# Swaps in a minibinder against a GyrI-like protein

A tyrosine on one of the target's helices lay at the heart of the site, with three hydrophobic binder side chains gathered around it. The target was a GyrI-like domain-containing protein from Bacillales, and the binder was a three-helix miniprotein of 63 residues. All structures were computed, and every verdict on binding was a prediction drawn from them, with nothing measured.

Target sequence: MNYRIVNKESFKVIGKSIKTSTANGHQQKTISEFWEESNRPNGLSERLAPNLGPMGFLGLCLDINQDKEEMVYMIAAEQTGTSEDKELEERIIPAQTWAVFESAGPMPNAIQDVWGRVYSEWFPSTGYEHAAGPEMEVYPAGDPYHLDYRCEVWVPIIKK

Starting binder: SEEAKKVAKRWVEYFKENGLMSDPEKVIKKAREFLLLYAIRSGLDSEEFKEMFKILMEQIKKQ

The two are predicted to dock like this:
């Protein structure tokens, strides 16, 4: 599977997050519903749109707790200046080396296939290690229903 | 399942190539973390998670 390596400095994101159960794959349903709600009129996506940069919308997998079977998922945009919106949450993403994978095809199956293959095929076939830190989905600006729409999976790595 | 066995085998070889097998506690910690991330992204149910964890531990024990 094709990939590229990106070194990115620390950056701030702004958005909203949910806490979800990871038991029996429940997080797939709750994350899908969170995106759907965020994309409704007057939803989070419209609220973030004035601040969208080149990366577009971000989906961040955070704060995984195996013992509680919980995780935090955040829908965000990169914040390149100051924010005065007190209802939006801020988080700092650390400087990281990332493996970046393109996803193309019908959603959500296309990005789920990429995620699965990253762990089952890509890591075992390379010398890279998974670094500690958040994982993210990158949804560039544009029409996500267009046949040419591409989004990305970003995984933190350590090069050996 | 056969898929779980294949993935677990590939992960053990990957851990060997990265020099982790010399420290059993570290390799088990890495395997558990790797399985958790895979399970979250693949939407594994509890039975699939337990099966894969068991296979992975058995293959690590064989070193």
């Amino acid at each position: 599977m094709n990939y590229r390596i990106v070194n990115k400095e620390s950056f701030k994101v702004i958005g909203k997050s949910i806490k979800t159960s990871t038991a029996n794959g429940h997080q797939q349903k709750t994350i899908s519903e969170f995106w759907e709600e965020s994309n409704r009129p007057n939803g989070l996506s419209e609220r973030l749109a004035p601040n969208l940069g080149p990366m577009g919308f971000l989906g961040l997998c955070l704060d995984i707790n195996q013992d509680k079977e919980e995780m935090v998922y955040m829908i965000a945009a990169e914040q390149t200046g100051t924010s005065e919106d007190k209802e939006l949450e801020e988080r700092i993403i650390p400087a990281q080396t990332w493996a970046v994978f393109e996803s193309a095809g019908p959603m959500p199956n296309a990005i789920q296939d990429v995620w699965g293959r990253v762990y089952s095929e890509w890591f075992p076939s390379t010398g890279y290690e998974h670094a500690a830190g958040p994982e993210m989905e990158v949804y560039p600006a544009g029409d996500p229903y267009h046949l040419d729409y591409r989004c990305e999976v970003w995984v933190p790595i350590i090069k050996k | 399942s056969e898929e779980a066995k294949k993935v677990a085998k590939r992960w053990v070889e990957y851990f060997k190539e990265n020099g982790l097998m010399s420290d059993p506690e570290k390799v088990i910690k890495k395997a558990r973390e790797f399985l958790l991330l895979y399970a979250i992204r693949s939407g594994l149910d509890s039975e699939e998670f337990k099966e894969m964890f068991k296979i992975l531990m058995e293959q690590i024990k064989k070193q």

That tyrosine, Tyr119, met Phe34, Leu37 and Tyr38 of the binder's second helix, while the first helix ran past target Ser120 and Pro124. At each step, a script made one or two swaps in the best design so far.

## The loop and its flanking helices

Step 1 changed serine 46 to glutamine in the third helix, where the serine made both a backbone and a side-chain hydrogen bond to target Asn24. The prediction: probably a worse binder. Only the backbone bond survived, perhaps because glutamine was too long to turn its amide back toward so close a partner.

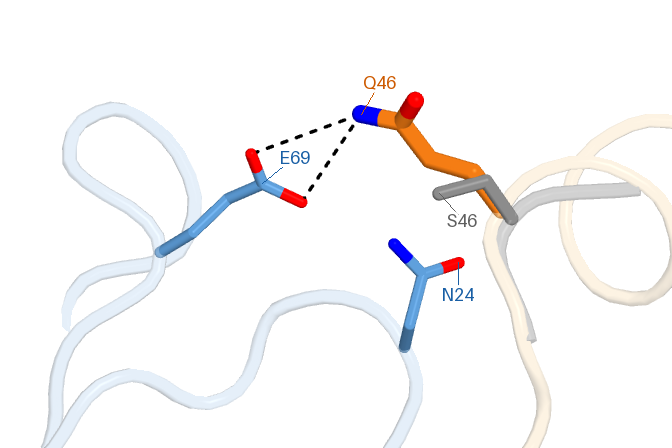
Serine 46 to glutamine, with the old side chain gray, the new one orange, and target Asn24 and Glu69 blue. These views use one predicted model apiece and draw its polar contacts as dashes; the text follows the consensus of the predictions, so the two can differ.

Step 2 combined isoleucine 40 to serine with glycine 43 to leucine. The isoleucine rested against target Thr22 and Ile64 and made a backbone hydrogen bond to Gln27, while the loop glycine grazed target Asn24, Gly25, Gln27 and Gln28. With both applied, binding was expected to weaken greatly. No reliable pose emerged. Lost hydrophobic packing or a crowded turn could each have been responsible.

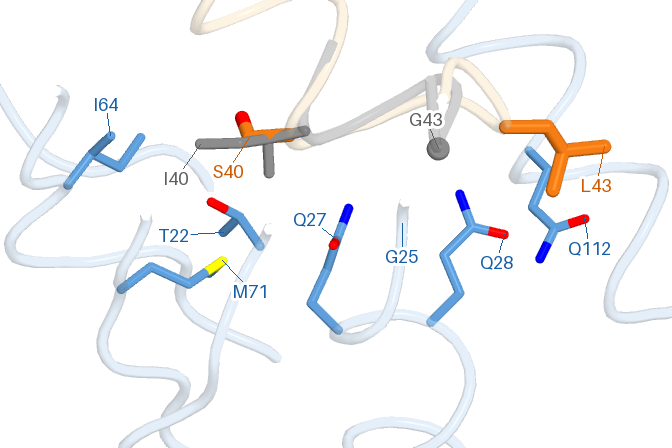
Isoleucine 40 to serine and glycine 43 to leucine, near target Thr22, Gln27, Gln28 and Ile64.

## The aromatic patch and the first helix

Step 3 swapped phenylalanine 34 to glutamate, removing a ring that lay against target Tyr119 and Phe123. I called this a predicted loser for binding. The binder could not be placed with confidence, plausibly because a carboxylate is costly to bury against aromatic rings.

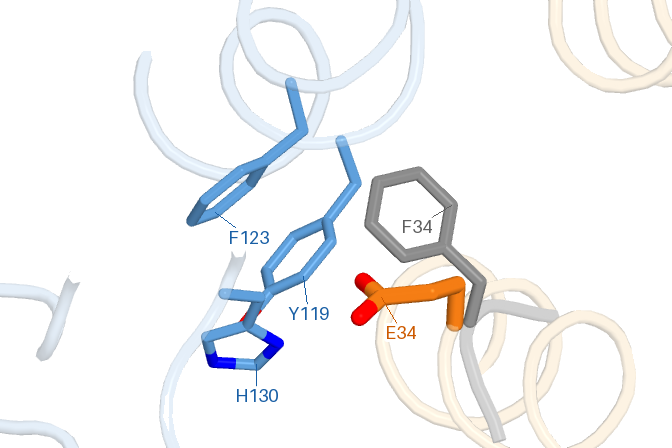
Phenylalanine 34 to glutamate, beside target Tyr119, Phe123 and His130.

Step 4 paired tyrosine 14 to aspartate with leucine 44 to threonine. The tyrosine covered target Phe123 and Pro124 and hydrogen-bonded to the backbone of Tyr128, while the loop leucine brushed target Asn24 and Gly25. Next to the best design so far, this variant was predicted to bind far worse. Its pose was uncertain. Aspartate probably could not replace the ring's packing or reach, though the loop swap may also have hurt.

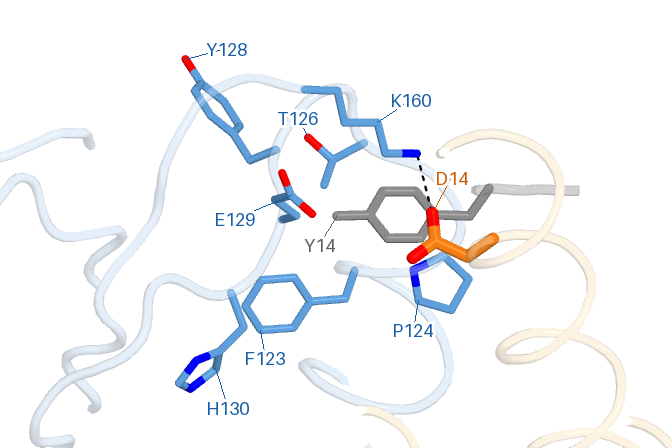
Tyrosine 14 to aspartate, facing target Phe123, Pro124 and Tyr128.

Step 5 took arginine 10 to tyrosine and asparagine 18 to aspartate. The arginine hydrogen-bonded to the backbone of target Ser120 and leaned on Pro124, while the asparagine skimmed target Gly127 and Lys160. Computed binding strength shrank sharply, and the starting design stayed in place. No dependable pose was found. Losing arginine's flexible reach to the backbone was one possible cause, inseparable from the new charge at position 18.

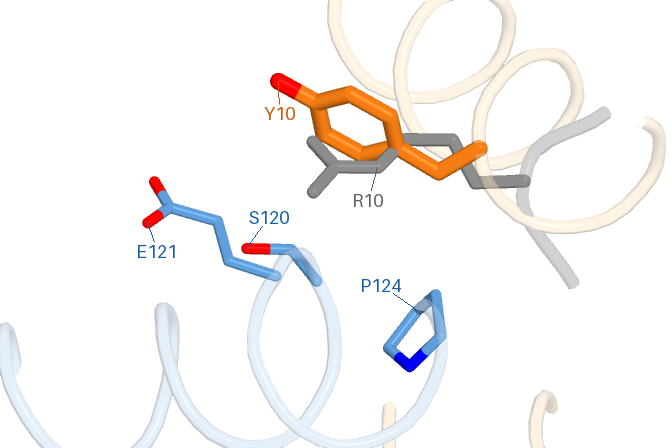
Arginine 10 to tyrosine, near target Ser120, Glu121 and Pro124.

## Along the second helix

Step 6 changed leucine 37 to tyrosine and arginine 41 to histidine. The leucine touched target Tyr119 and His130. The arginine lay against target Cys61 and Trp115, formed salt bridges with Glu135 and Glu137, and made a backbone hydrogen bond to Gln28. The prediction: probably a poorer binder.

His41 kept the backbone bond, met target Trp115 and Tyr119, and hydrogen-bonded to Glu135. Tyr37 added target Ile64 and Glu135, but binder Tyr14 lost its hold on target Phe123 and its bond to Tyr128, suggesting that the binder had shifted.

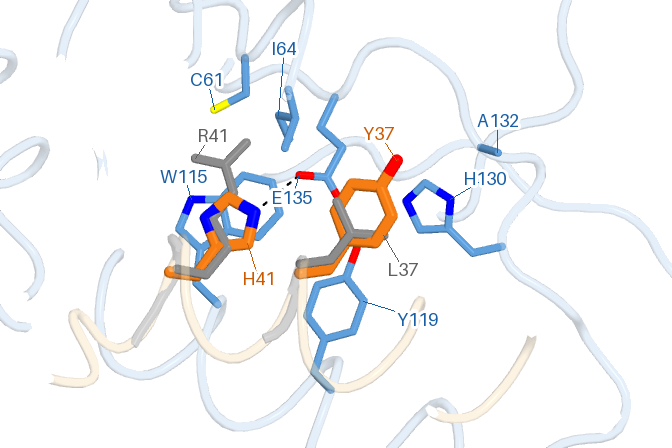
Leucine 37 to tyrosine and arginine 41 to histidine, among target Trp115, Tyr119, His130 and Glu135.

Step 7 combined leucine 36 to phenylalanine with arginine 41 to histidine. The leucine sat against target Ile64 and Gln66, and the arginine held the salt bridges just described. With these swaps applied, binding was expected to strengthen, and both were carried forward.

Phe36 kept the leucine's partners, while His41 again touched target Trp115 and Tyr119 and bonded to Glu135 and Gln28. A compact polar ring may have suited that aromatic and acidic pocket, or phenylalanine may have covered its patch more fully. Neither swap was made alone.

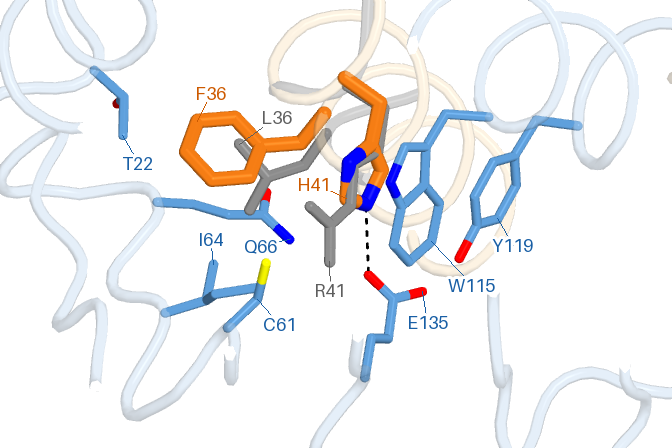
Leucine 36 to phenylalanine and arginine 41 to histidine, with target Ile64, Gln66, Trp115, Tyr119 and Glu135.

Step 8 swapped alanine 39 to valine and histidine 41 to glutamate. The alanine only grazed target Gln27, whereas the histidine occupied the pocket by target Trp115 and Glu135. I called the pair a heavy loser for predicted binding. No trustworthy pose remained. Repulsion from Glu135 seemed likely, although valine, a poorer helix former than alanine, could have contributed.

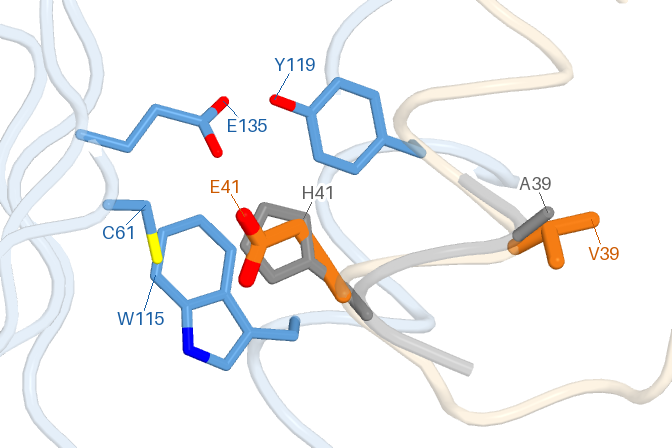
Alanine 39 to valine and histidine 41 to glutamate, with target Cys61, Trp115, Tyr119 and Glu135.

## The outer edge of the first helix

Step 9 changed lysine 6 to arginine, at a position with no lasting target contact. Next to the best design so far, the variant was modelled as binding worse. Arginine found no steady partner either, so the contacts did not explain the result.

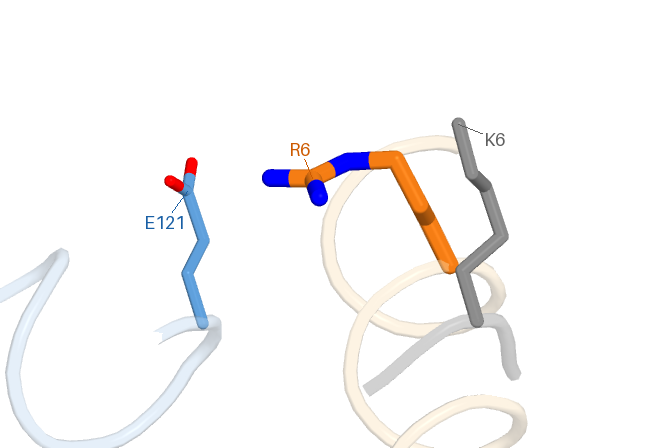
Lysine 6 to arginine, near target Glu121.

## The second helix between target Thr22 and His130

Step 10 swapped phenylalanine 36 to histidine, replacing the ring that rested on target Ile64 and Gln66. Predicted binding strength grew greatly, and this became the best design so far. His36 kept Gln66, gave up Ile64 and hydrogen-bonded to target Thr22, while binder Phe34 gained contact with target His130. This partly polar patch probably favored a ring that could both pack and hydrogen-bond.

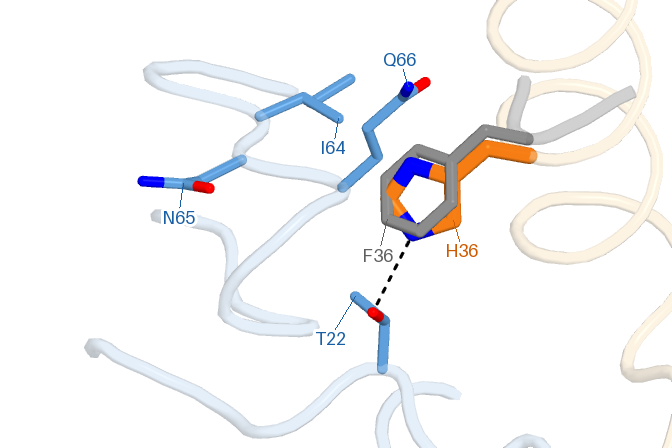
Phenylalanine 36 to histidine, beside target Thr22, Ile64, Asn65 and Gln66.

Step 11 returned histidine 36 to phenylalanine and changed isoleucine 40 to leucine. The histidine engaged target Thr22 and Gln66, and the isoleucine nestled among target Thr22, Gln27 and Ile64. The prediction: probably a far worse binder. The Thr22 hydrogen bond vanished, and Leu40 traded target Ile64 for Met71. Undoing the previous step could have accounted for the drop, leaving leucine's share unclear.

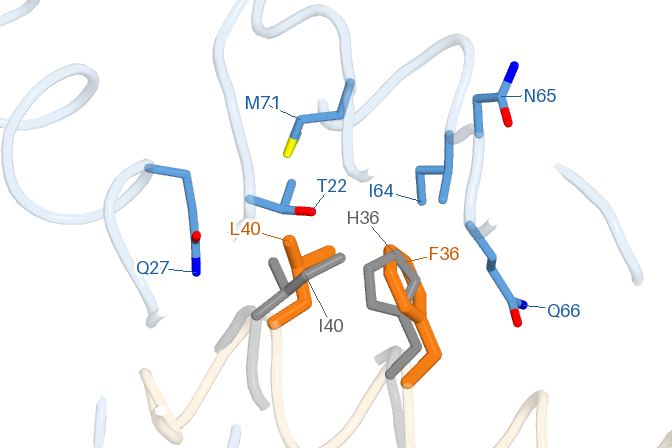
Histidine 36 to phenylalanine and isoleucine 40 to leucine, near target Thr22, Ile64, Gln66 and Met71.

Step 12 paired isoleucine 40 to leucine with methionine 57 to lysine. The isoleucine had the same partners as before, and the methionine, in the third helix, had no steady ones on the target. With both applied, binding was expected to weaken severely. The pose was unresolved. Lysine might have disturbed the binder's own fold, or leucine might have fitted poorly.

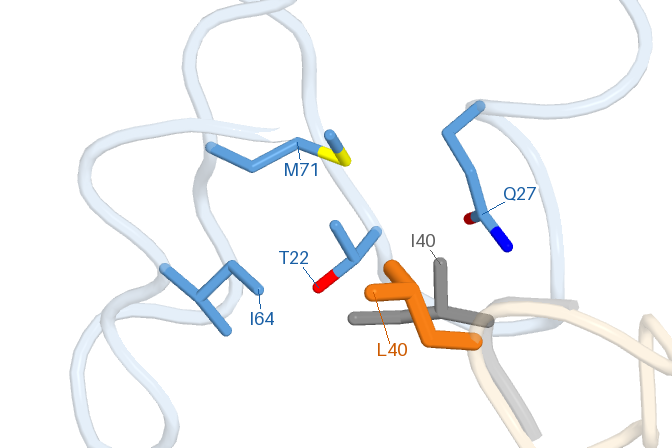
Isoleucine 40 to leucine, among target Thr22, Gln27, Ile64 and Met71.

Step 13 changed lysine 30 to asparagine, where the lysine made only glancing contact with target His130. I called this a predicted loser by a wide margin. The binder had no convincing placement, which so faint a contact did not explain. Asparagine's low helix propensity was one possibility.

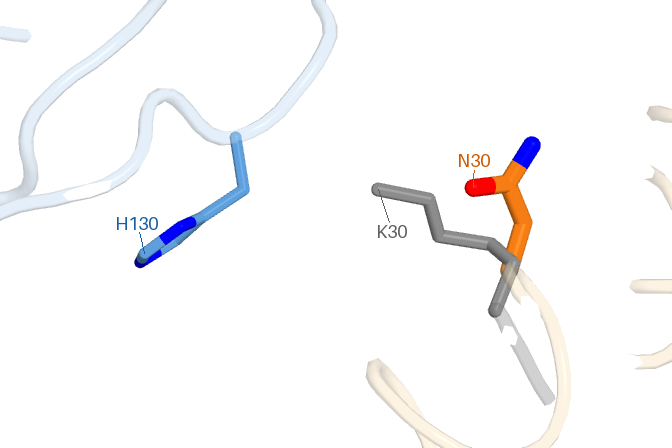
Lysine 30 to asparagine, near target His130.

Step 14 combined leucine 37 to tyrosine with isoleucine 40 to leucine. The original residues touched target Tyr119 and His130, and target Thr22, Gln27 and Ile64, respectively. Next to the best design so far, the variant was computed to bind much worse. Both positions kept their partners, with Tyr37 adding target Glu135 and Leu40 a backbone bond to target Gln28. However, binder Arg10 lost its bond to target Ser120, and Tyr14 slipped off target Phe123 and Gly127, as though the first helix had been displaced.

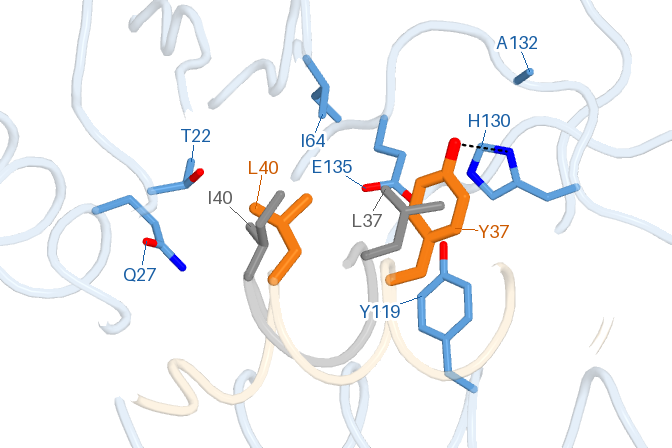
Leucine 37 to tyrosine and isoleucine 40 to leucine, with target Thr22, Ile64, Tyr119 and His130.

Step 15 made the swap of leucine 37 to tyrosine alone, at its seat against target Tyr119 and His130. Modelled binding strength shrank steeply, so this swap sufficed for a large loss. Tyr37 added target Ile64 and Glu135, and binder Lys30 gained a salt bridge with target Glu129. But binder Phe34 came away from Tyr119 and His130, and Tyr14 from target Gly127. The bulkier ring apparently won contacts at its neighbors' expense.

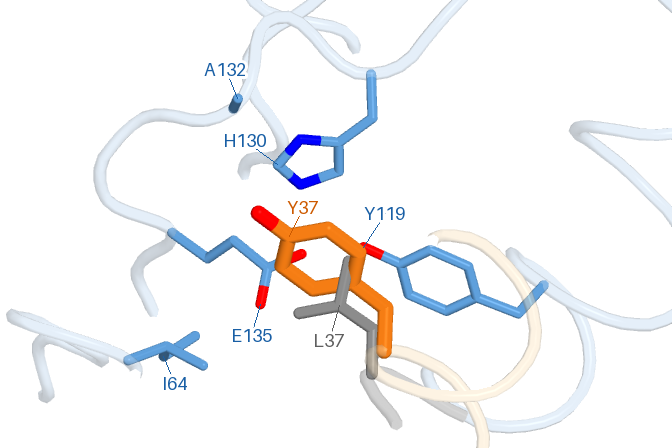
Leucine 37 to tyrosine, among target Ile64, Tyr119, His130 and Glu135.

Step 16 changed leucine 37 to glutamate, again at the contact with target Tyr119 and His130. The prediction: probably a much weaker binder. Glu37 hydrogen-bonded to Tyr119 but left His130 and sat close to the negative charge of target Glu135. Binder Phe34 also lost His130, and His41 its backbone bond to target Gln28. Repulsion and lost packing likely outweighed the new bond.

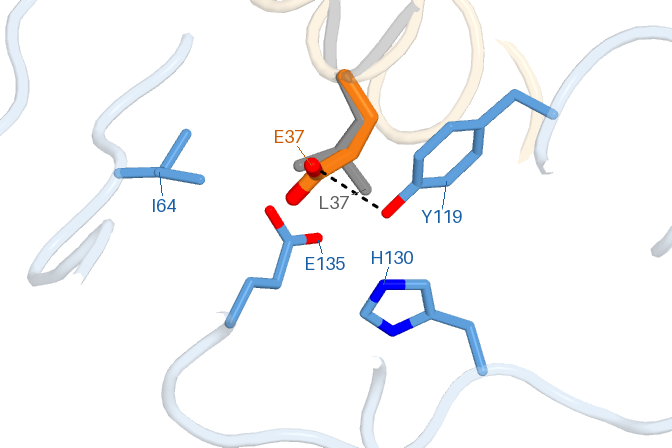
Leucine 37 to glutamate, beside target Tyr119, His130 and Glu135.

Step 17 took glutamate 33 to lysine and histidine 36 to phenylalanine. The glutamate scarcely reached target Gln66, while the histidine touched it and bonded to target Thr22. With both applied, binding was expected to weaken. Lys33 bonded to the backbone of target His130, but the Thr22 bond was gone and binder Tyr14 lost contacts with target Phe123 and Tyr128. The drop was milder than reversing step 10 would suggest, so lysine may have compensated in part.

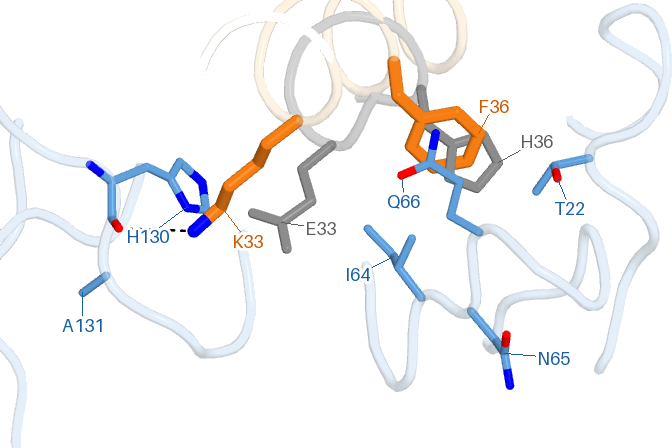
Glutamate 33 to lysine and histidine 36 to phenylalanine, near target Thr22, Gln66 and His130.

## The rims of the site

Step 18 swapped asparagine 18 to tyrosine, where the first helix brushed target Gly127 and Glu129. I called it a loser for predicted binding. Tyr18 lay against target Glu129 and Lys160, but binder Tyr14 lost target Gly127 and Phe34 lost target His130. Extra bulk at the rim may have unsettled the packing further in.

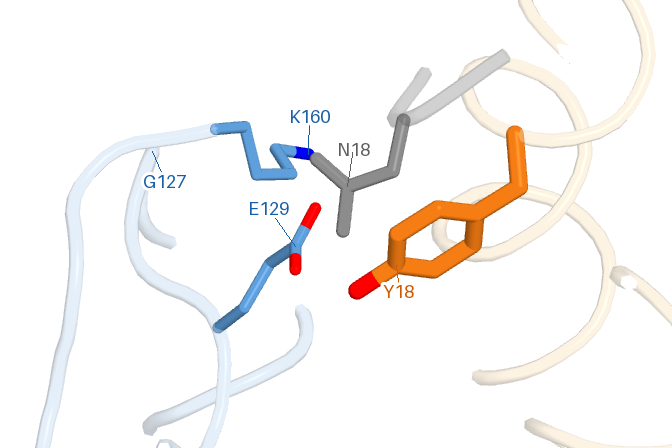
Asparagine 18 to tyrosine, near target Gly127, Glu129 and Lys160.

Step 19 changed leucine 44 to glycine in the binder's loop, whose backbone there hydrogen-bonded to that of target Gly25. Next to the best design so far, the variant was predicted to bind far worse. No clear pose was obtained. Glycine could in principle make the same bond, so the leucine side chain probably helped hold the loop in shape.

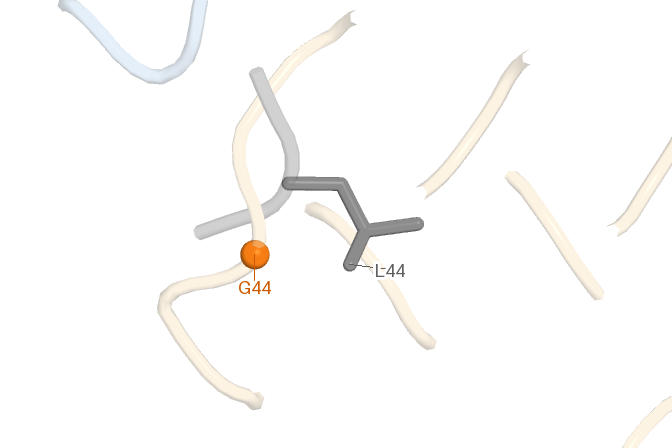
Leucine 44 to glycine, with no target residue close enough to be drawn.

## The whole interface

The best design overall came from step 10 and was predicted to bind far better than the start, with a confidently modelled interface. Its net changes were leucine 36 to histidine and arginine 41 to histidine.

Final binder: SEEAKKVAKRWVEYFKENGLMSDPEKVIKKAREFLHLYAIHSGLDSEEFKEMFKILMEQIKKQ

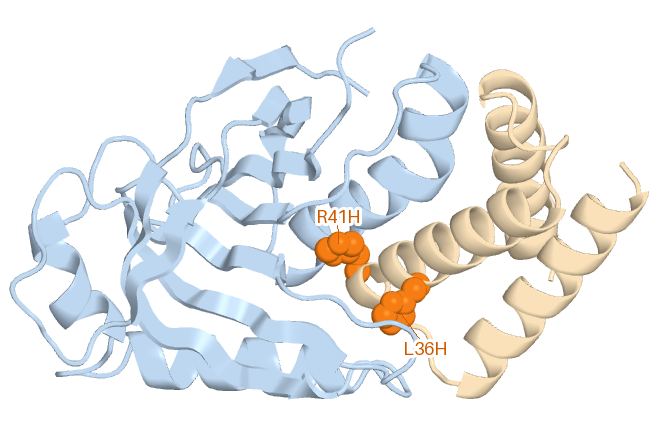
The final complex, with the target pale blue, the binder pale orange, and the changed side chains, His36 and His41, as orange spheres.

The predictions favored a hydrophobic center of binder Phe34, Leu37 and Tyr38 around target Tyr119, with compact polar rings beside it. Histidine at position 36, bonding to target Thr22, had the clearest support. Histidine at 41 fitted among target Trp115, Tyr119 and Glu135, though its own contribution was never isolated. Position 37 did best with a medium aliphatic side chain.

They also favored keeping the binder's Lys6, Lys30, loop Leu44 and short, hydrogen-bonding Ser46. Evidence for the long donor Arg10, the aromatic Tyr14 and the branched Ile40 came only from paired swaps. They disfavored acidic residues near the target's aromatic patch or Glu135, a glycine at position 44, and larger side chains that gained contacts locally while loosening those of binder Tyr14 and Phe34.